# Shaping an antibody interface against a Microviridae nonstructural protein

This site on a Microviridae nonstructural protein poses a problem of mixed chemistry. Aromatic and aliphatic side chains lie among charged residues and exposed strand backbone, so the binder, an antibody Fv, must cover nonpolar surface without depriving nearby polar groups of partners. All structures and binding outcomes described here come from computation, not measurement.

Target sequence: MRLEIFSVFDIALGAFGRPMFLNSVGQAMRSFSDEVNRKSDDNNMYRHPEDFALFHCGTWVDDDGSFEVFDRPQRLTNAVDVLVKEN

Starting antibody: VH: EVQLVESGGGLVQPGGSLRLSCATSGYTFSNSSIHWMRQAPGKGLEWVAGIIVKSGKTSHNQRFMDRFTISVDKSTSTAYMQMNSLRAEDTAVYYCARDNIILEREGPYRFDVWGQGTLVTVSS VL: DIQMTQSPSSLSASVGDRVTITCRASQDIQKNLNWYQQKPGKAPKLLIYYTEILQSGVPSRFSGSGSGTDYTLTISSLQPEDFATYYCQQGYNLPLTFGQGTKVEIK

Computed backbone of the complex, before any changes:
Amino acid sequence: MRLEIFSVFDIALGAFGRPMFLNSVGQAMRSFSDEVNRKSDDNNMYRHPEDFALFHCGTWVDDDGSFEVFDRPQRLTNAVDVLVKEN
Amino acid sequence: EVQLVESGGGLVQPGGSLRLSCATSGYTFSNSSIHWMRQAPGKGLEWVAGIIVKSGKTSHNQRFMDRFTISVDKSTSTAYMQMNSLRAEDTAVYYCARDNIILEREGPYRFDVWGQGTLVTVSS
Amino acid sequence: DIQMTQSPSSLSASVGDRVTITCRASQDIQKNLNWYQQKPGKAPKLLIYYTEILQSGVPSRFSGSGSGTDYTLTISSLQPEDFATYYCQQGYNLPLTFGQGTKVEIK
Repeated sequence: MRLEIFSVFDIALGAFGRPMFLNSVGQAMRSFSDEVNRKSDDNNMYRHPEDFALFHCGTWVDDDGSFEVFDRPQRLTNAVDVLVKEN
Repeated sequence: EVQLVESGGGLVQPGGSLRLSCATSGYTFSNSSIHWMRQAPGKGLEWVAGIIVKSGKTSHNQRFMDRFTISVDKSTSTAYMQMNSLRAEDTAVYYCARDNIILEREGPYRFDVWGQGTLVTVSS
Repeated sequence: DIQMTQSPSSLSASVGDRVTITCRASQDIQKNLNWYQQKPGKAPKLLIYYTEILQSGVPSRFSGSGSGTDYTLTISSLQPEDFATYYCQQGYNLPLTFGQGTKVEIK
């Protein structure tokens, strides 16, 4: 089994969040979009989408417990680009 | 809506100069890199140069040596490309395009918004 | 520099056909492969980025796949508005490079 490794970067803090292990890039894109569009006062990604982006960092392989990481995190999308806009 | 609009193209003699402009609107200019691509008539696309708006860091296709210089004016949300020592083979449509970046480092790059292009013709 | 080779250079197809365009990089680009569509007199339009992710507003009949050096754009059922030239582009390393283009024409 292989899990893909993702993290959300917060530009205002200059930091990546805790890594997430998901089954696919598609699953990560959907999960990120759903969270960005969750309308709540406590959701910084909804309130400040210009500060966040989703990155693909590599793969975890259960056969040998190894991490296959990219040379650098790969930007999948910015939060502003998945925010549902009224109009 | 995000828009990029090129201007400054035209007819110029070999050895001449032009400055292209890329006016941007509808997004936070500092959260992007701006790149110039060109397309000779009937030919494919070629990357010319790019600039990270916030830092001012530039990158250039070495194929053009130092003839093309890219810059930004943050107060007007506009990028520029100064083209010097123009040659007939520089005749092309020049496009500006943005990558809406969040980290100020090399790649990955993609261009989600392009301008309409401006034609530069270099002939005697 | 990373060279990008598209195949074929042109093709003729009918509405409803499945169309496949391939793109080969001269080295591993770690899925940093983008596809653009360009119609005559217009700027390129981003279709797919990171090999497989559809840009917002792009119809689902477009899909991308690949890894390493070999990448594919597929149009599952060609529509009249899809007759255009398609370019692949690697976004992995500078200088950024494009394939030479594939012109898709009506049969």

Heavy- and light-chain residues carry the prefixes H: and L:, and target residues have none; numbering is sequential along each chain. Each round alters the working design, the best so far, and is compared with it.

## Round 1: H:Asp112Tyr and L:Tyr92Asp

H:Asp112, in CDR-H3, lies near the like-charged Asp81, while L:Tyr92, in CDR-L3, hydrogen-bonds to Asp71 and packs against Arg72. Predicted binding is essentially unchanged, and the starting design stays. The new tyrosine only grazes the target, and L:Asp92 forms a salt bridge with Arg72. Electrostatic gains may merely offset the lost ring contacts.

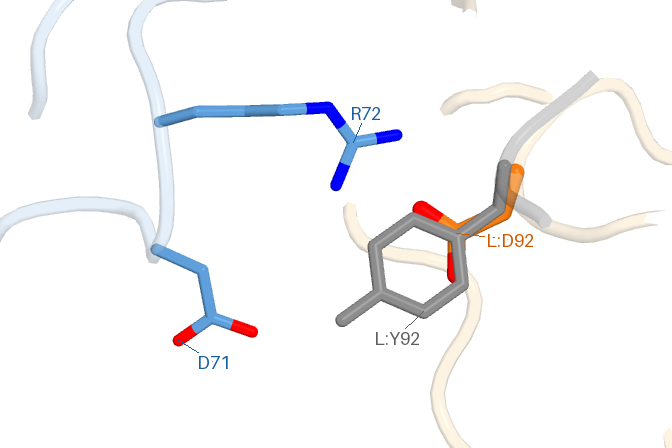
L:Tyr92Asp beside Asp71 and Arg72, with the old side chain gray, the new one orange and target residues blue. These views use one predicted model apiece and draw its polar contacts as dashes; the description keeps to bonds found in a majority of the models.

## Round 2: H:Arg105Ile

H:Arg105, in CDR-H3, only brushes Arg72 and Pro73. With isoleucine the modelled interface improves, and this becomes the working design. H:Ile105 packs against Phe55 and Pro73, a nonpolar surface that probably suits a branched hydrocarbon better than a flexible cation.

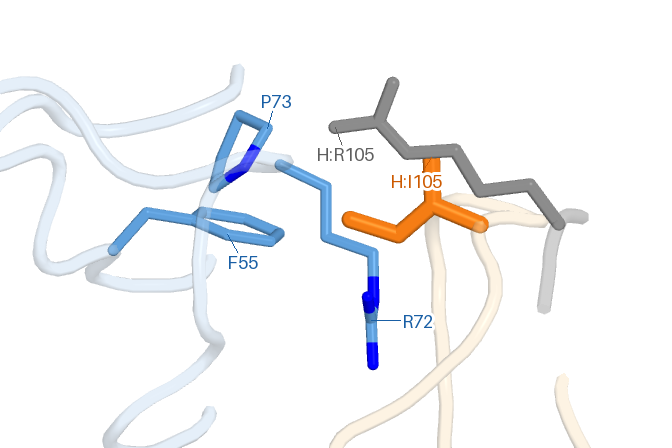
H:Arg105Ile with Phe55, Arg72 and Pro73.

## Round 3: H:Asn100Glu and H:Pro108Tyr

Within CDR-H3, H:Asn100 hydrogen-bonds through its backbone to Arg75 and Asn78, and H:Pro108 rests on Gln74. The pair is predicted to weaken binding and is discarded. The glutamate gains a salt bridge with Arg75, and the tyrosine reaches Phe55, Gln74 and Arg75. However, H:Ile105 leaves Pro73 and H:Arg110 loses the Leu76 backbone, suggesting that the added bulk displaces the loop.

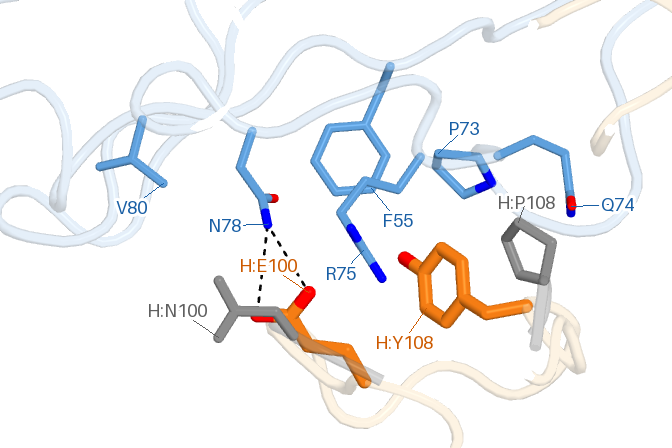
H:Pro108Tyr and H:Asn100Glu with Phe55, Pro73, Gln74, Arg75, Asn78 and Val80.

## Round 4: H:Leu103Thr

H:Leu103, in CDR-H3, packs against Phe9, Phe16 and Phe55. Threonine leaves the modelled interface about as good as before and is not adopted. It retains only Phe9, but H:Ile105 shifts onto Phe16, so a neighbour may compensate for the shorter side chain.

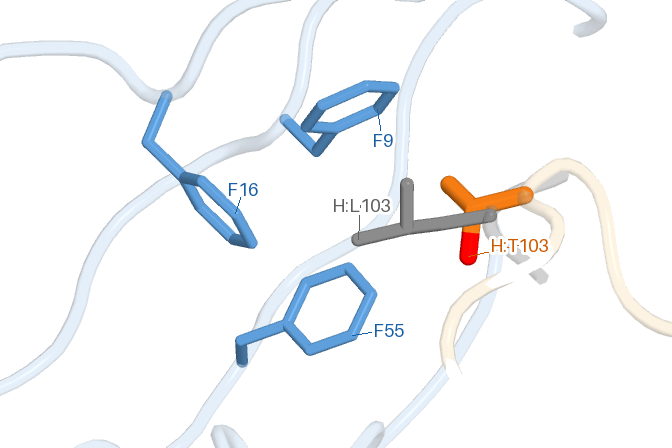
H:Leu103Thr with Phe9, Phe16 and Phe55.

## Round 5: H:Arg110Leu and L:Asn32Ser

H:Arg110, in CDR-H3, hydrogen-bonds to the backbone of Arg75 and Leu76, despite the nearby positive charge of Arg75. L:Asn32, in CDR-L1, bonds to Gln74. The modelled interface deteriorates, so both originals stay. Each replacement makes only marginal contact: leucine has no side-chain donor, and serine is probably too short. Either loss could be responsible.

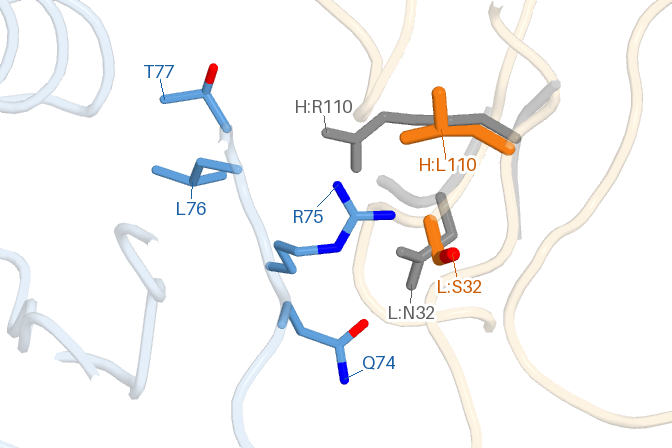
H:Arg110Leu and L:Asn32Ser with Gln74, Arg75, Leu76 and Thr77.

## Round 6: L:Gln30Ser and L:Ile53Val

L:Gln30, in CDR-L1, skims Phe70, Asp71 and Gln74, while L:Ile53, in CDR-L2, covers Val25, Met29 and Leu76. Shortening both is predicted to weaken binding, and neither change is kept. Serine has no stable contact and valine holds only Met29, plausibly leaving nonpolar surface uncovered.

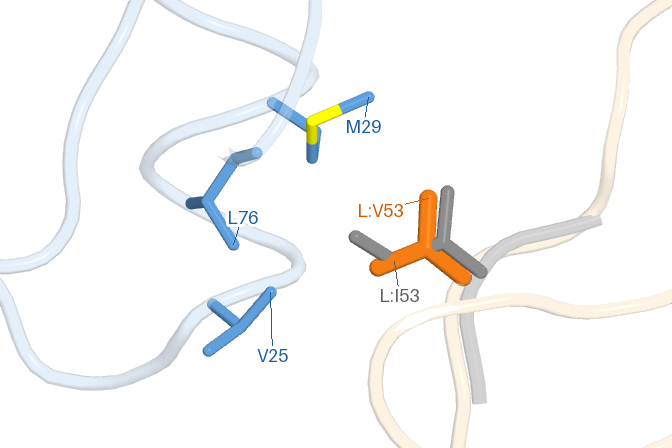
L:Ile53Val with Val25, Met29 and Leu76.

## Round 7: H:Ile101Phe and H:Pro108Ser

H:Ile101, in CDR-H3, scarcely reaches Arg75, and H:Pro108 lies against Gln74. Together the substitutions are predicted to strengthen binding, and both enter the working design. Each new residue packs on Arg75, and the serine also hydrogen-bonds to its backbone. An aromatic ring suits an arginine neighbour, and replacing proline frees a backbone donor, although the two contributions cannot be separated.

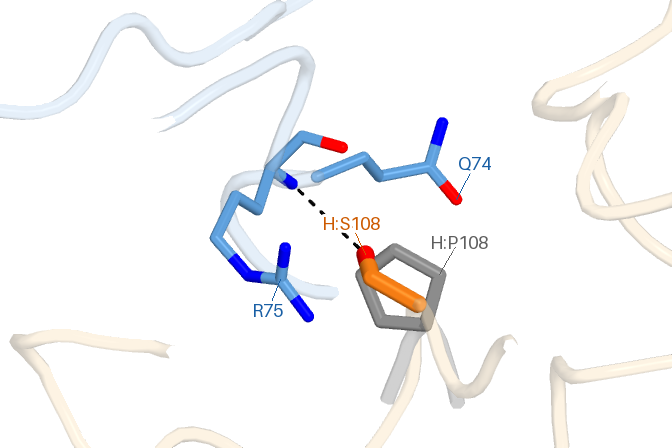
H:Pro108Ser with Gln74 and Arg75.

## Round 8: H:Ile105Leu and L:Glu52Asp

H:Ile105 now packs against Phe55, Arg72 and Pro73, whereas L:Glu52, in CDR-L2, lightly touches Val25 and Gly26. Here the modelled interface deteriorates, and the pair is dropped. Neither new residue holds a steady contact, and H:Ile102 loses Phe52 and Ala53. Leucine's different branching may unsettle CDR-H3, though the aspartate could also contribute.

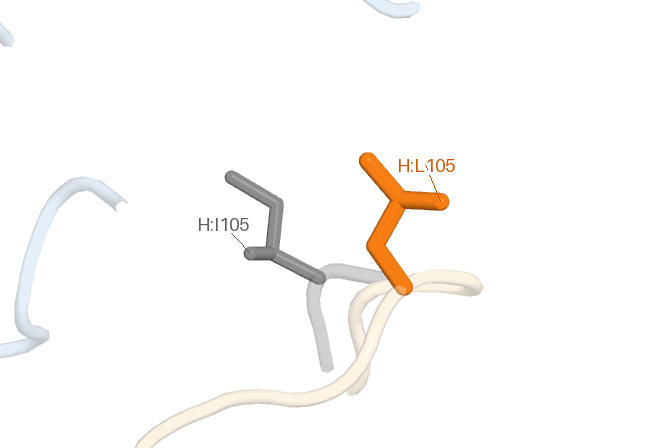
H:Ile105Leu, with the old binder laid onto the new pose and no target residue close enough to draw.

## Round 9: H:Asn100Leu and L:Gln30Glu

H:Asn100 makes backbone hydrogen bonds to Arg75 and Asn78; L:Gln30 packs on Phe70 and bonds through its backbone to Gln74. Weaker binding is predicted, so the working design stands. Leucine preserves the backbone bonds, but H:Phe101 slips off Arg75. The glutamate hydrogen-bonds to Gln74 and the Asp71 backbone, yet sits near the negative charge of Asp71, a possible penalty.

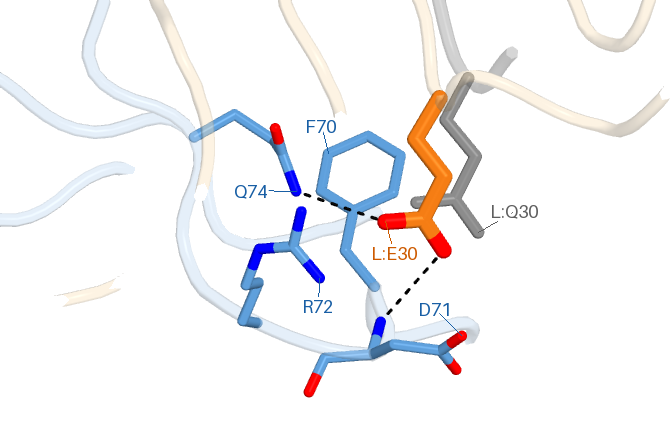
L:Gln30Glu with Phe70, Asp71, Arg72 and Gln74.

## Round 10: H:Ile105Arg

This substitution restores the starting residue where isoleucine contacts Phe55, Arg72 and Pro73. The modelled interface deteriorates, and isoleucine is retained. Arginine merely grazes Phe16 and Pro73, while H:Leu103 loses Phe16. As in round 2, the position appears to favor compact nonpolar packing.

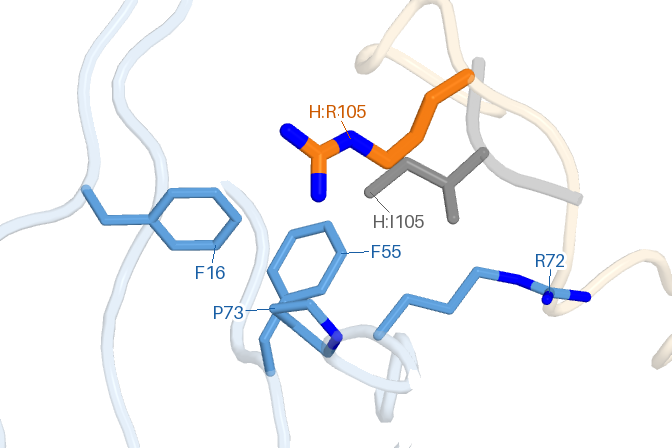
H:Ile105Arg with Phe16, Phe55, Arg72 and Pro73.

## Round 11: H:Ile105Leu and H:Ser108Lys

H:Ile105 spans Phe55, Arg72 and Pro73, and H:Ser108 is hydrogen-bonded to Arg75. The combination is predicted to weaken binding and is set aside. Leucine keeps only Phe55, lysine loses the serine's bonds, and H:Glu106 and L:Tyr92 lose their backbone bonds to Arg72. Poorer fit and an added cation near Arg75 are both plausible causes.

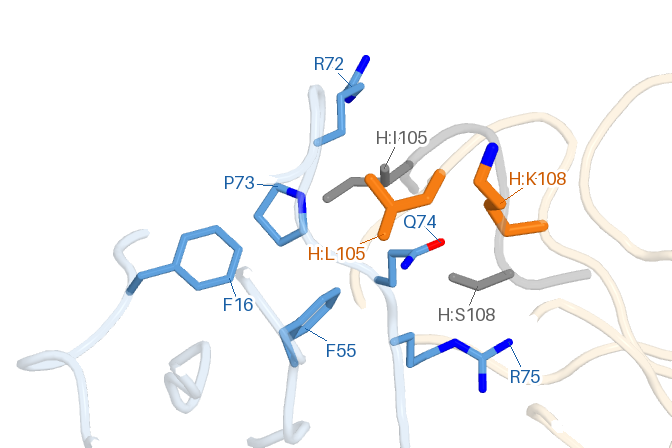
H:Ile105Leu and H:Ser108Lys with Phe16, Phe55, Arg72, Pro73, Gln74 and Arg75.

## Round 12: L:Tyr50Phe

L:Tyr50, in CDR-L2, hydrogen-bonds to His56 and Gln74 and packs against them and Leu76. Removing its hydroxyl is predicted to weaken binding greatly, so tyrosine stays. Phenylalanine packs on Phe70, Gln74 and Leu76 but forms neither hydrogen bond, and heavy-chain contacts rearrange too. The hydroxyl probably helps position the whole antibody.

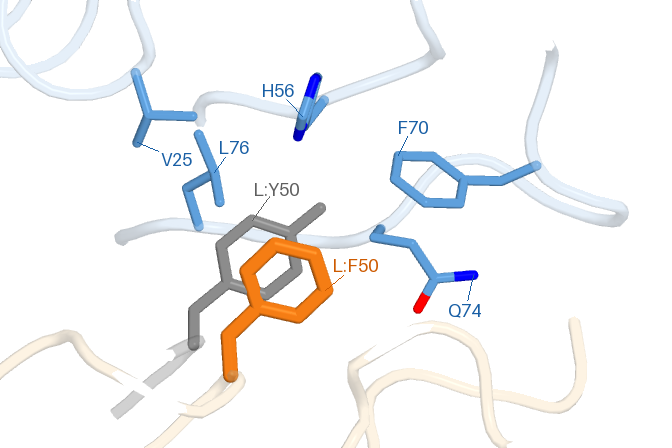
L:Tyr50Phe with Val25, His56, Phe70, Gln74 and Leu76.

## Round 13: H:Asp99Arg and H:Glu106Lys

In CDR-H3, H:Asp99 forms a salt bridge with Arg75, and the backbone of H:Glu106 bonds to Arg72. The modelled interface deteriorates sharply, and both charge reversals are rejected. No reliable binding arrangement emerges, so new contacts cannot be assigned. Repulsion from the target's arginines is a reasonable inference.

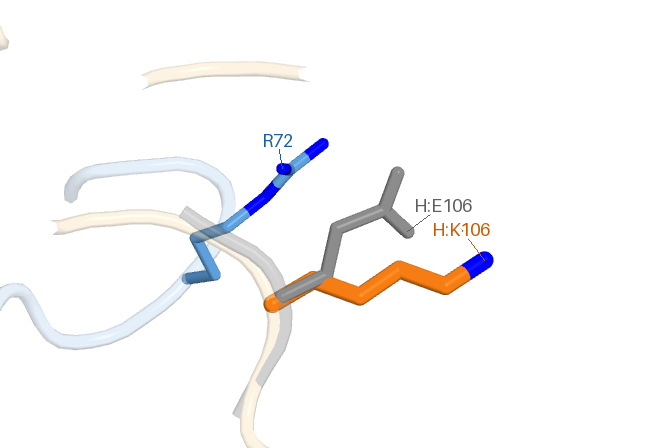
H:Glu106Lys with Arg72.

## Round 14: H:Leu103Val and L:Lys31Tyr

H:Leu103 contacts Phe9, Phe16 and Phe55, while L:Lys31, in CDR-L1, has no lasting target contact. The modelled interface improves, and both substitutions are carried forward. Valine packs on Phe9, Ile11 and Phe55, and tyrosine on His56 and Phe70. The new ring contacts may help, as may the valine's fit; neither is tested alone.

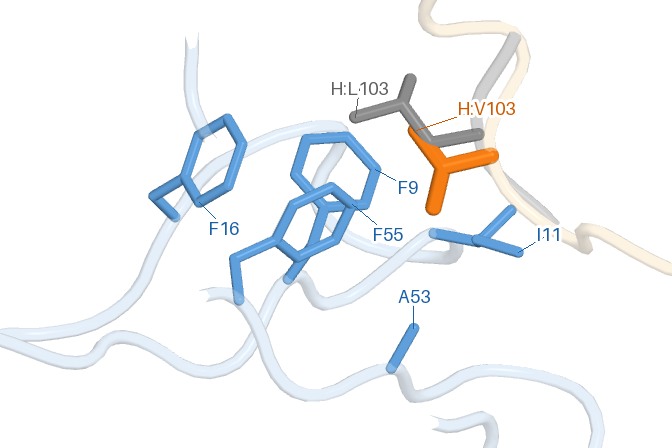
H:Leu103Val with Phe9, Ile11, Phe16, Ala53 and Phe55.

## Round 15: H:Phe101Ile and H:Arg110Glu

H:Phe101 packs on Arg75, and H:Arg110 bonds to the backbone of Arg75 and Leu76. Predicted binding weakens markedly, and the working design is kept. Isoleucine hardly touches Arg75, while glutamate trades the backbone bonds for a salt bridge with it. Charge complementarity seemingly cannot replace the lost packing and hydrogen bonds.

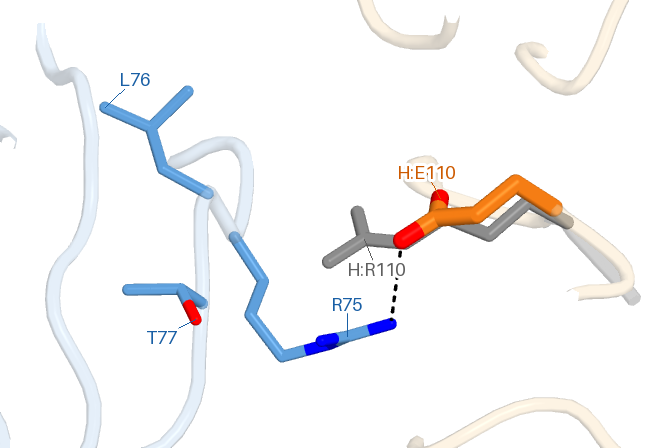
H:Arg110Glu with Arg75, Leu76 and Thr77.

## The resulting design

The best design, from round 14, carries H:Ile101Phe, H:Leu103Val, H:Arg105Ile, H:Pro108Ser and L:Lys31Tyr. Its interface is modelled with confidence, and it is predicted to bind far better than the starting antibody.

Final antibody: VH: EVQLVESGGGLVQPGGSLRLSCATSGYTFSNSSIHWMRQAPGKGLEWVAGIIVKSGKTSHNQRFMDRFTISVDKSTSTAYMQMNSLRAEDTAVYYCARDNFIVEIEGSYRFDVWGQGTLVTVSS VL: DIQMTQSPSSLSASVGDRVTITCRASQDIQYNLNWYQQKPGKAPKLLIYYTEILQSGVPSRFSGSGSGTDYTLTISSLQPEDFATYYCQQGYNLPLTFGQGTKVEIK

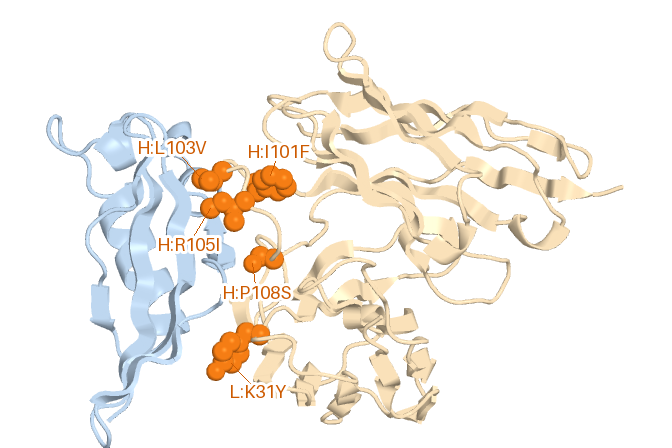
The final complex, with the target pale blue, the binder pale orange and side chains that differ from the start as orange spheres.

## What the target wants from a binder

The predictions favor compact nonpolar side chains over Phe9, Ile11, Phe16 and Phe55, supplied by H:Ile102, H:Val103 and H:Ile105. Position 103 tolerates some variation, whereas 105 prefers isoleucine to arginine. Around Arg75, the favored arrangement combines an acid at H:99, an aromatic ring at H:101, a small polar residue at H:108 and an arginine at H:110 that bonds to the target backbone.

In the light chain, the clearest predicted requirement is tyrosine at L:50, hydrogen-bonded to His56 and Gln74. The best model also has an amide at L:32 for Gln74, a ring at L:31 against His56 and Phe70, and isoleucine at L:53 on Val25 and Met29. Apart from H:105 and L:50, these preferences rest on paired substitutions or modelled contacts and are less certain.

The predictions argue against removing the L:Tyr50 hydroxyl, turning the CDR-H3 acids into cations, shortening the light-chain contacts, or giving up established packing and hydrogen bonds to gain a salt bridge.